Editing a nanobody against a 2-hydroxyacid dehydrogenase domain protein

An alanine lay at the center of the site, on a helix where its small side chain left the neighboring backbone within a binder's reach. It belonged to the target, a D-isomer specific 2-hydroxyacid dehydrogenase catalytic domain-containing protein from Actinomycetota.

Target sequence: MSVVAYAPDLIDRSKLSAAAPELRFVNRPGDLAAAAVGAELVVVDLARPGVLEVLAEVTAVARVIGFGSHVDRATLEQADAAGCEAMPRSQFFRSLGELLSP

Starting nanobody sequence: EVQVVESGGGLVQPGGSLRLSCAASGFTSDIRELSMAWYRQAPGNQHERVAIIIGESKTLYPDSVKGRFTISRDNAKNTGYLQMNSLKSEDTAVYYCARRVMSRRGRPPYDYWGQGTQVTVSS

Predicted structure:
């Protein structure tokens, strides 16, 4: 499965790479839509500036899963409204193998 | 219920042209369309997206067809098109249209697919 991610935290990147060794990272939220053209799945850290603003364009191209703080309901709800499958961070990393598996 | 139907496939010589159509019906007011895409699959190969139109006018193509294929849409007829020019034998495949939609309830987007239309490029 081709996966693209925007997740700047180094520990998060390590976990993502372990679960999907062929996963590609992008360095800016603005690069997500173009990178998503060849991707089956896009993963985003919803806590990062600029991510919410690009979600609608990215979800038009590919399936998007986003993780964020469980106490930041406004961010999770806004991501859902843009077509992102938003979930709390702990749920995302607990389910990582299943979510990124073909 | 949403239905998607492709048409316009057929047999054509190398260098020829075809225009595929992707007609959709059954969209309700609580569903909005995010994009329309054309995929192709030849026997023994994985499927490949060969064109996508996002929203009103943003289009993207892989290098294998860029400059030869053009995606467009006619919103009045709820129909999209793939104009294929300068066809090559490697373009031989079943072509599928996918209509990507989202409900206003914030559910994840999903695709409606047609059954496909065969394009054969042969001498």
């Amino acid at each position: 499965m081709s996966v693209v991610a925007y997740a700047p935290d180094l520990i998060d990147r390590s976990k993502l790479s372990a679960a999907a060794p062929e996963l590609r990272f992008v360095n800016r939220p603005g690069d997500l839509a173009a990178a998503a053209v060849g991707a089956e799945l896009v993963v985003v850290d919803l806590a990062r500036p600029g991510v919410l603003e690009v979600l609608a364009e990215v979800t038009a191209v590919a399936r998007v899963i986003g993780f964020g703080s469980h106490v930041d309901r406004a961010t999770l709800e806004q991501a859902d409204a843009a077509g992102c499958e938003a979930m709390p961070r702990s749920q995302f990393f607990r389910s990582l193998g299943e979510l990124l598996s073909p | 219920e949403v239905q998607v139907v492709e048409s316009g496939g057929g047999l054509v010589q190398p260098g020829g042209s075809l225009r595929l159509s992707c007609a959709a019906s059954g969209f309700t007011s609580d569903i909005r369309e995010l994009s329309m895409a054309w995929y192709r699959q030849a026997p023994g190969n994985q499927h490949e997206r060969v064109a996508i139109i996002i929203g009103e006018s943003k289009t993207l193509y892989p290098d294998s067809v860029k400059g030869r294929f053009t995606i467009s849409r006619d919103n009045a007829k709820n129909t999209g098109y793939l104009q294929m020019n300068s066809l090559k034998s490697e373009d031989t495949a079943v072509y599928y249209c996918a209509r990507r939609v989202m409900s206003r309830r914030g559910r994840p987007p999903y695709d409606y697919w047609g059954q496909g239309t065969q394009v054969t490029v042969s001498s």

Every structure and outcome here reflects how a computer model saw the interface, and none was measured in a laboratory. Residues are numbered sequentially along each chain, without an antibody numbering scheme.

The central alanine, target Ala60, touched the binder's Leu34 and Ser35 in CDR1 and Arg100 in CDR3. The binder's CDR2 met target Val37, Glu57 and Val61, while its framework Arg49 hydrogen-bonded to the backbone of those valines. Further along, CDR3 covered target Ala82, Gly83 and Glu85. Each mutant was made from the best design so far, called the parent, and compared with it.

The first mutant changed arginine 32 to phenylalanine in CDR1 and isoleucine 54 to histidine in CDR2. Arg32 had grazed target Ala81, and Ile54 had rested against target Val61. Together the edits were expected to hurt badly, and the binder could no longer be placed reliably. A polar ring may have suited the valine poorly, although the loss of Arg32 could also have mattered.

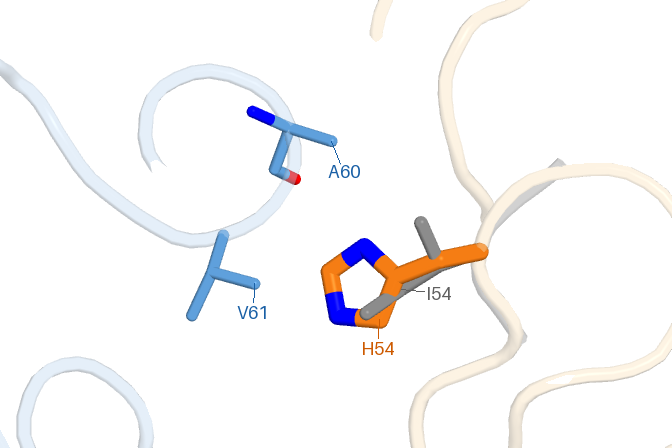
Isoleucine 54 to histidine, laid onto the parent's pose by target Ala60 and Val61, with the old side chain gray, the new one orange and target residues blue. In every panel, a dashed line is a polar contact in that particular model; the description keeps to bonds found in a majority of the models.

In CDR3, methionine 102 to arginine replaced a side chain that lay against target Ala82 and Gly83. This edit was expected to hurt. No dependable pose emerged, perhaps because that small patch accommodated a nonpolar chain more readily than a charged group.

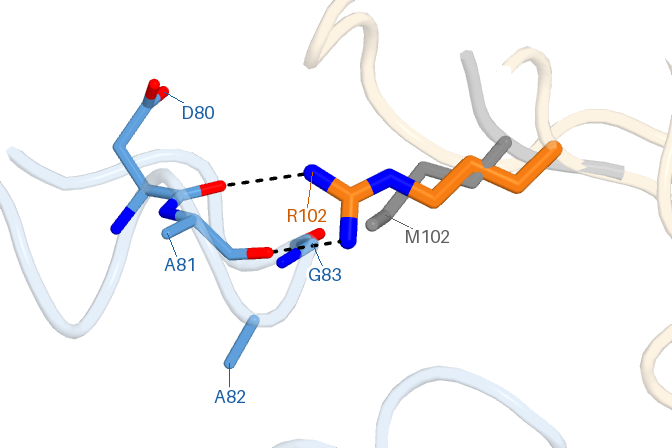
Methionine 102 to arginine, beside target Asp80, Ala81, Ala82 and Gly83.

The next mutant combined aspartate 30 to glycine in CDR1 with isoleucine 54 to leucine. Asp30 had no lasting contact with the target, whereas Ile54 met Val61. The pair was expected to help, and this mutant became the parent. Leu54 reached target Ala60 as well as Val61, and binder Arg49 gained a hydrogen bond to the backbone of Ala36 and a contact with Val61. Leucine branches farther from the backbone than isoleucine and may have fitted better, but its effect was not separated from the glycine's.

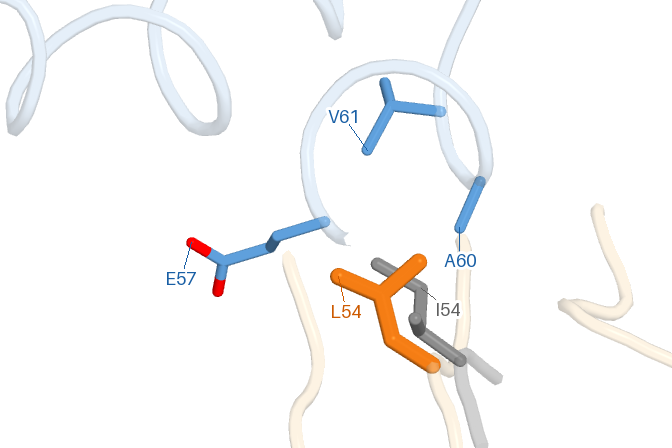
Isoleucine 54 to leucine, near target Glu57, Ala60 and Val61.

Tyrosine 61 to valine in CDR2 came with proline 108 to tyrosine in CDR3. Tyr61 had brushed target Val37, and Pro108 had sat on target Glu85. The combination was expected to hurt. Val61 of the binder made no steady contact, while Tyr108 hydrogen-bonded to target Asp80 and spread over Gly83, Cys84 and Glu85. Binder Met102, however, lost its hold on Ala82 and Gly83, suggesting that the large ring won its contacts at a neighbor's expense.

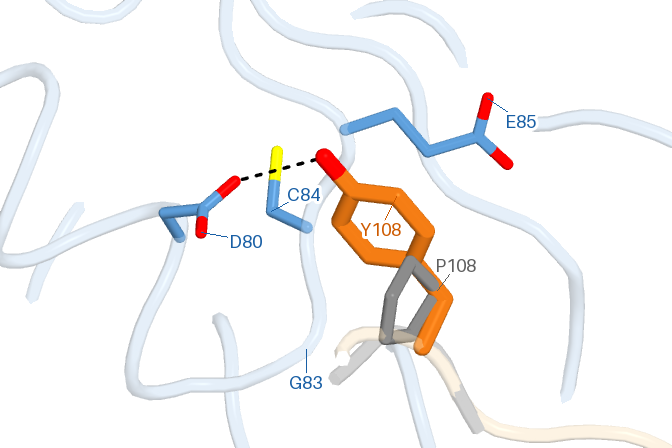
Proline 108 to tyrosine, with target Asp80, Gly83, Cys84 and Glu85.

Serine 35 to aspartate altered a residue that nestled against target Ala60 and hydrogen-bonded to its backbone. On its own, this edit was expected to hurt severely, and it left the binding pose uncertain. A serine hydroxyl can donate a hydrogen bond to a backbone carbonyl. Aspartate normally cannot, and it probably put a charge into a tight space as well.

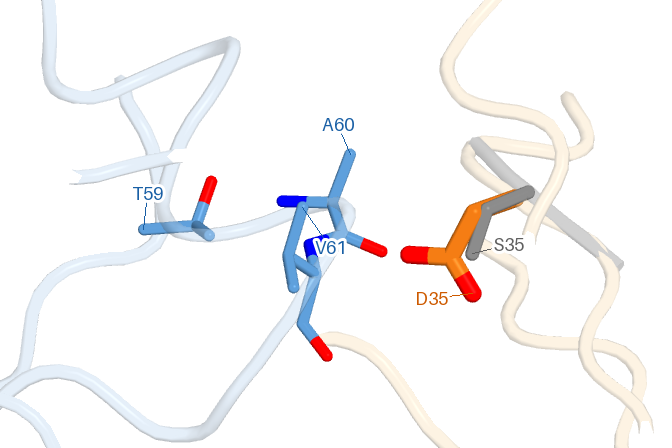
Serine 35 to aspartate, laid onto the parent's pose by target Thr59, Ala60 and Val61.

Another mutant joined serine 35 to alanine with arginine 100 to isoleucine. Ser35 had bonded to the backbone of target Ala60, and Arg100 to that of Thr59 and Ala62, while also touching Ala60 and Ala62. These edits were expected to hurt greatly. The model found no convincing arrangement, plausibly because neither new side chain could form hydrogen bonds. How the damage divided between them was unknown.

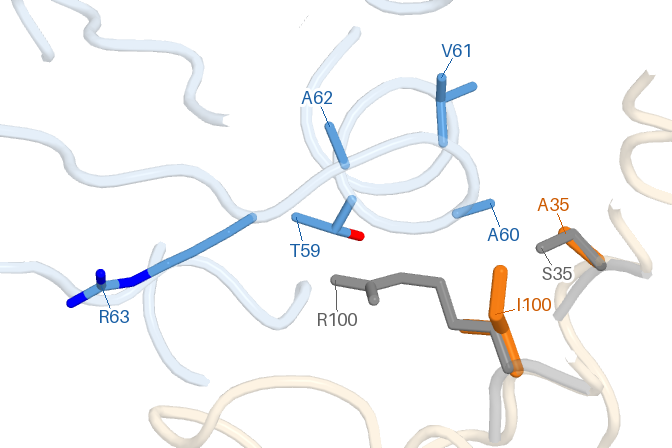
Arginine 100 to isoleucine and serine 35 to alanine, laid onto the parent's pose along target Thr59 to Arg63.

Within CDR3, glycine 106 to lysine was paired with arginine 107 to glycine. Gly106 had only skimmed target Asp80, and Arg107 had no steady partner. The exchange was expected to help, and both edits were carried forward. Neither new residue held a target contact, so the contacts did not explain the gain. Shifting the charge and the flexible glycine may have changed the loop's preferred shape.

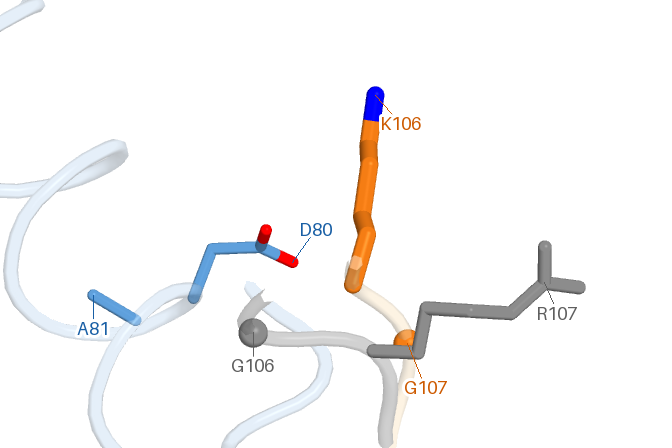
Glycine 106 to lysine and arginine 107 to glycine, near target Asp80 and Ala81.

Leucine 54 to methionine changed the side chain covering target Ala60 and Val61. It was expected to hurt a great deal. Methionine touched the same residues, so lost partners could not account for the result. Its more flexible, unbranched chain may have filled the space less snugly.

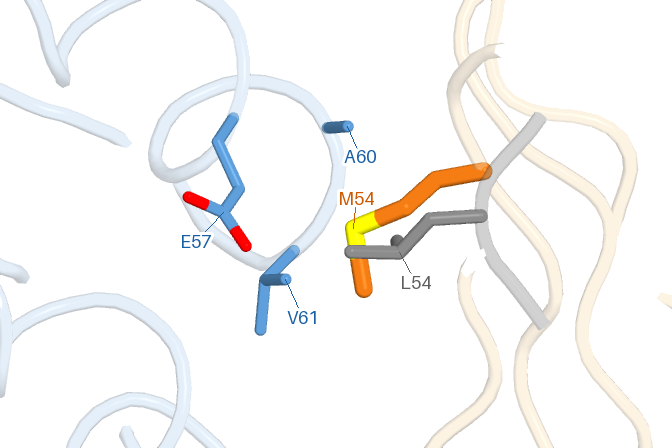
Leucine 54 to methionine, beside target Glu57, Ala60 and Val61.

Arginine 100 to tyrosine was then combined with proline 109 to glutamine in CDR3. Arg100 had bonded to the target backbone on either side of Ala60, and Pro109 had lain on target Gly83. This mutant's edits were expected to hurt badly, and no trustworthy pose remained. Tyrosine probably could not reproduce arginine's spread of hydrogen bond donors, while glutamine gave up proline's compact ring. Either loss might have been responsible.

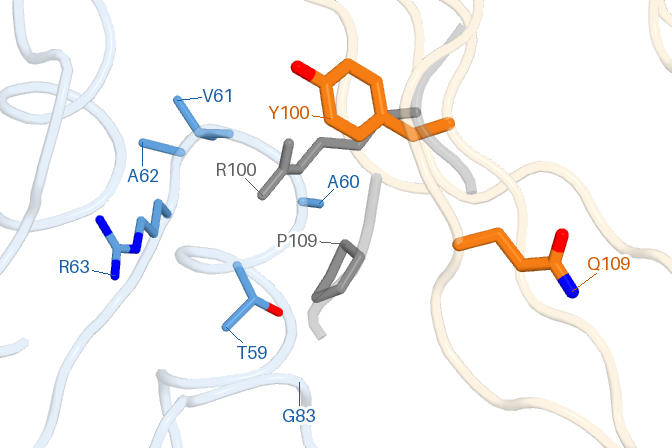
Arginine 100 to tyrosine and proline 109 to glutamine, laid onto the parent's pose by target Thr59 to Arg63 and Gly83.

In CDR1, leucine 34 to isoleucine reshaped a side chain that touched target Ala60. The edit was expected to help greatly, and the mutant became the parent. Ile34 kept the same partner, but elsewhere binder Arg49 gained a hydrogen bond to the backbone of target Ala39, and framework Pro62 met target Val37. Binder Leu54 lost contact with Val61. Branching nearer the backbone may have settled the whole nanobody into a slightly different position.

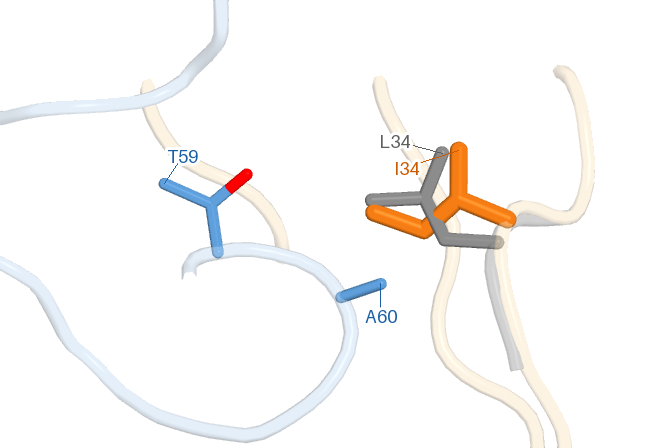
Leucine 34 to isoleucine, next to target Thr59 and Ala60.

Glycine 30 to aspartate and leucine 54 to isoleucine restored two starting residues. Gly30 had no regular contact, and Leu54 now lay against target Glu57 and Ala60. The reversal was expected to hurt. Asp30 found no partner, Ile54 touched Ala60 and Val61, and the newly gained contacts of binder Arg49 and Pro62 disappeared. This agreed with the earlier preference for Gly30 and Leu54 as a pair.

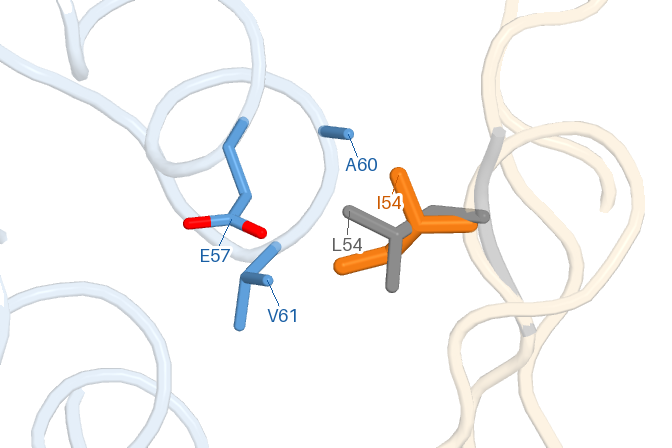
Leucine 54 to isoleucine, with target Glu57, Ala60 and Val61.

Leucine 54 to isoleucine was also tried with methionine 102 to arginine. The leucine had met target Glu57 and Ala60, and the methionine Ala82 and Gly83. Here the edits were expected to hurt severely. Ile54 again touched Ala60 and Val61, while Arg102 lay on Gly83 and hydrogen-bonded to the backbone of target Asp80 and Ala81. Across the interface, binder Arg49 lost its bond to Ala39, and binder Leu60 left Ala33 and Ala34. The new hydrogen bonds apparently did not repay a poorer overall fit.

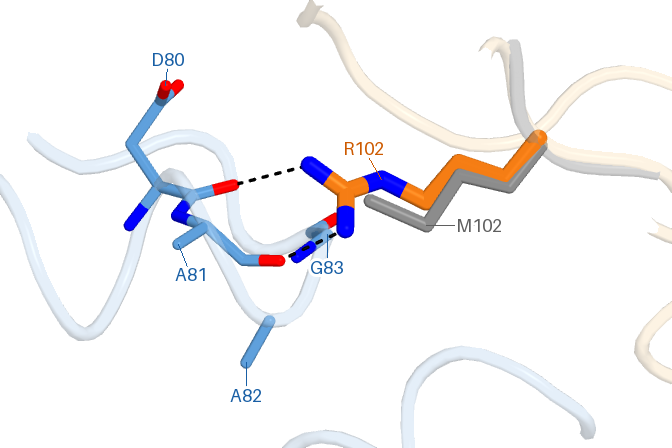
Methionine 102 to arginine, along target Asp80 to Gly83.

Proline 109 to glutamate replaced the ring resting on target Gly83. This single edit was expected to hurt greatly, and the complex could not be modelled with confidence. Glycine leaves the backbone exposed as a flat surface, which probably suited a rigid, nonpolar ring better than a flexible acid.

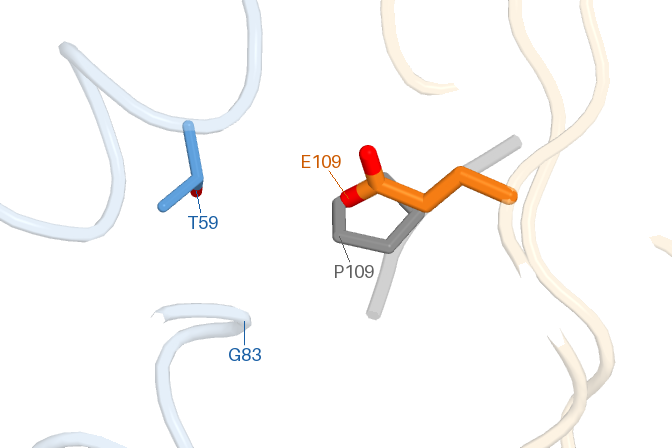
Proline 109 to glutamate, near target Thr59 and Gly83.

Tyrosine 61 to phenylalanine accompanied methionine 102 to aspartate. The tyrosine had lightly touched target Val37, and the methionine had covered Ala82 and Gly83. The two edits were expected to hurt. Phe61 kept the light contact, but Asp102 held none, although binder Leu54 picked up target Val61 and binder Pro109 picked up Thr59. Losing methionine's packing seemed the likelier cause, particularly with an acid placed near target Asp80.

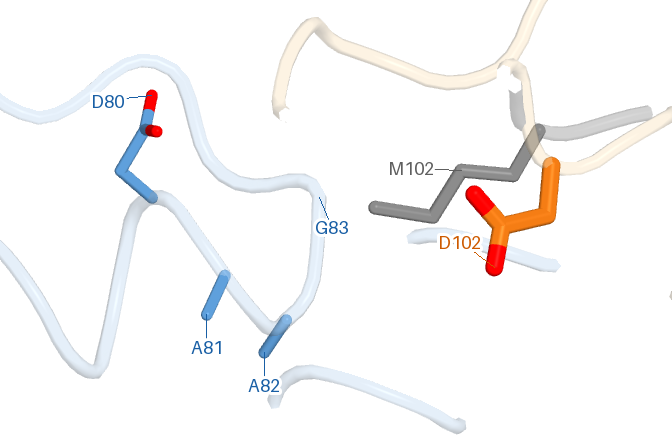
Methionine 102 to aspartate, beside target Asp80, Ala81, Ala82 and Gly83.

Threonine 59 to proline in CDR2 and glycine 107 to arginine in CDR3 changed binder residues that had no persistent target contact. They were expected to hurt badly, and the pose became unreliable. Contacts offered no explanation, but adding a proline or removing a glycine restricts the backbone, and either could have displaced nearby interface residues.

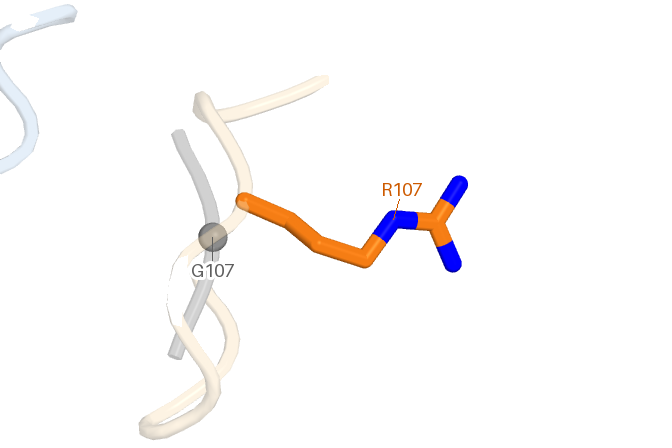
Glycine 107 to arginine, with no target residue close enough to draw.

Arginine 104 to glycine removed a CDR3 side chain that likewise had no steady partner on the target. Its removal was expected to hurt a great deal. Gly104 made no contact either, yet binder Arg49 lost its backbone bond to target Ala39, and binder Arg100 lost its bond to Ala62. Arg104 may have supported the interface indirectly, through the loop's shape or its charge.

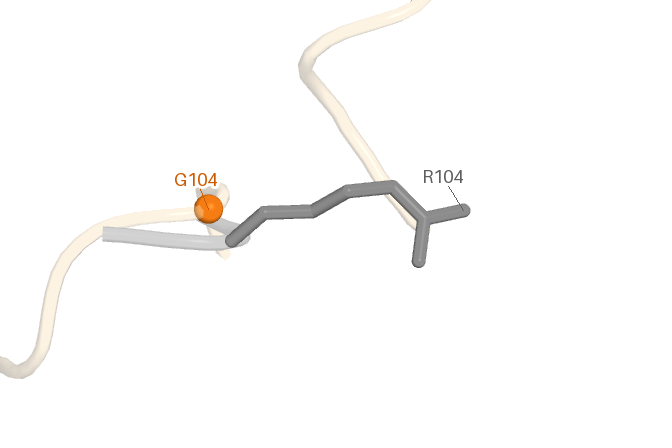
Arginine 104 to glycine, with no target residue near enough to show.

Lysine 58 to leucine in CDR2 was combined with proline 109 to leucine. Lys58 had lain against target Glu57 and formed a salt bridge with it, and Pro109 had covered Gly83. The pair was expected to hurt severely, with no well-defined pose. Leucine could supply neither the charge nor the ring. Because an edit at Pro109 alone had already been very costly, the salt bridge's own worth remained uncertain.

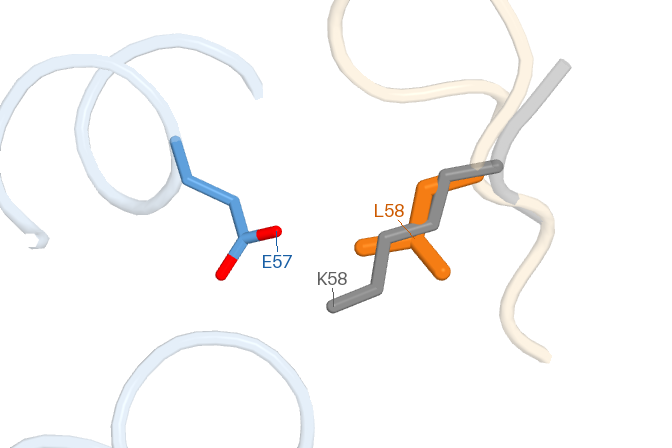
Lysine 58 to leucine, laid onto the parent's pose beside target Glu57.

The best design overall was the parent established by leucine 34 to isoleucine. It also carried aspartate 30 to glycine, isoleucine 54 to leucine, glycine 106 to lysine and arginine 107 to glycine. Together these edits were expected to help greatly relative to the start, and the interface was predicted with confidence.

Final nanobody sequence: EVQVVESGGGLVQPGGSLRLSCAASGFTSGIREISMAWYRQAPGNQHERVAIILGESKTLYPDSVKGRFTISRDNAKNTGYLQMNSLKSEDTAVYYCARRVMSRRKGPPYDYWGQGTQVTVSS

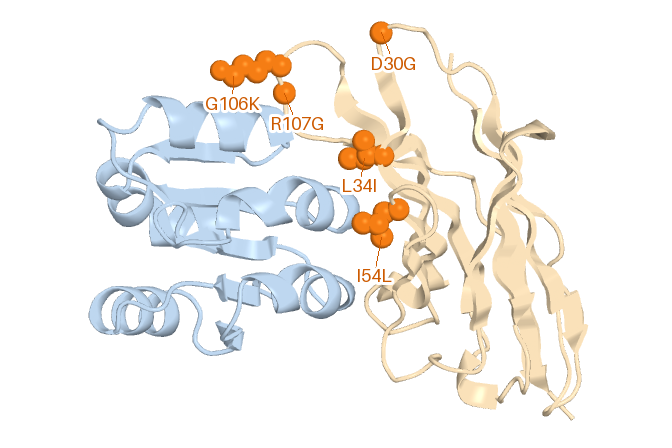
The whole final complex, with the target pale blue, the binder pale orange and the side chains that differ from the start as orange spheres.

Against this target, the predictions favored hydrogen bonds to exposed backbone, surrounded by closely fitted nonpolar side chains. The binder's small Ser35 bonded to target Ala60, its Arg100 to Thr59 and Ala62, and its Arg49, which was never edited, to Ala36, Val37, Ala39 and Val61. Around Ala60, the preferred binder residues were isoleucine at 34 and leucine at 54, the latter alongside Gly30. Binder Met102 and Pro109 suited the patch at target Gly83, binder Leu60 and Pro62 covered Val37, and Lys58 offered Glu57 a positive charge. In CDR3, the predictions also favored Arg104 and the pair of Lys106 and Gly107, despite their lack of steady contacts. They disfavored charged replacements at binder positions 35, 102 and 109, methionine at 54, and mutants whose larger side chains made new contacts while established ones were lost.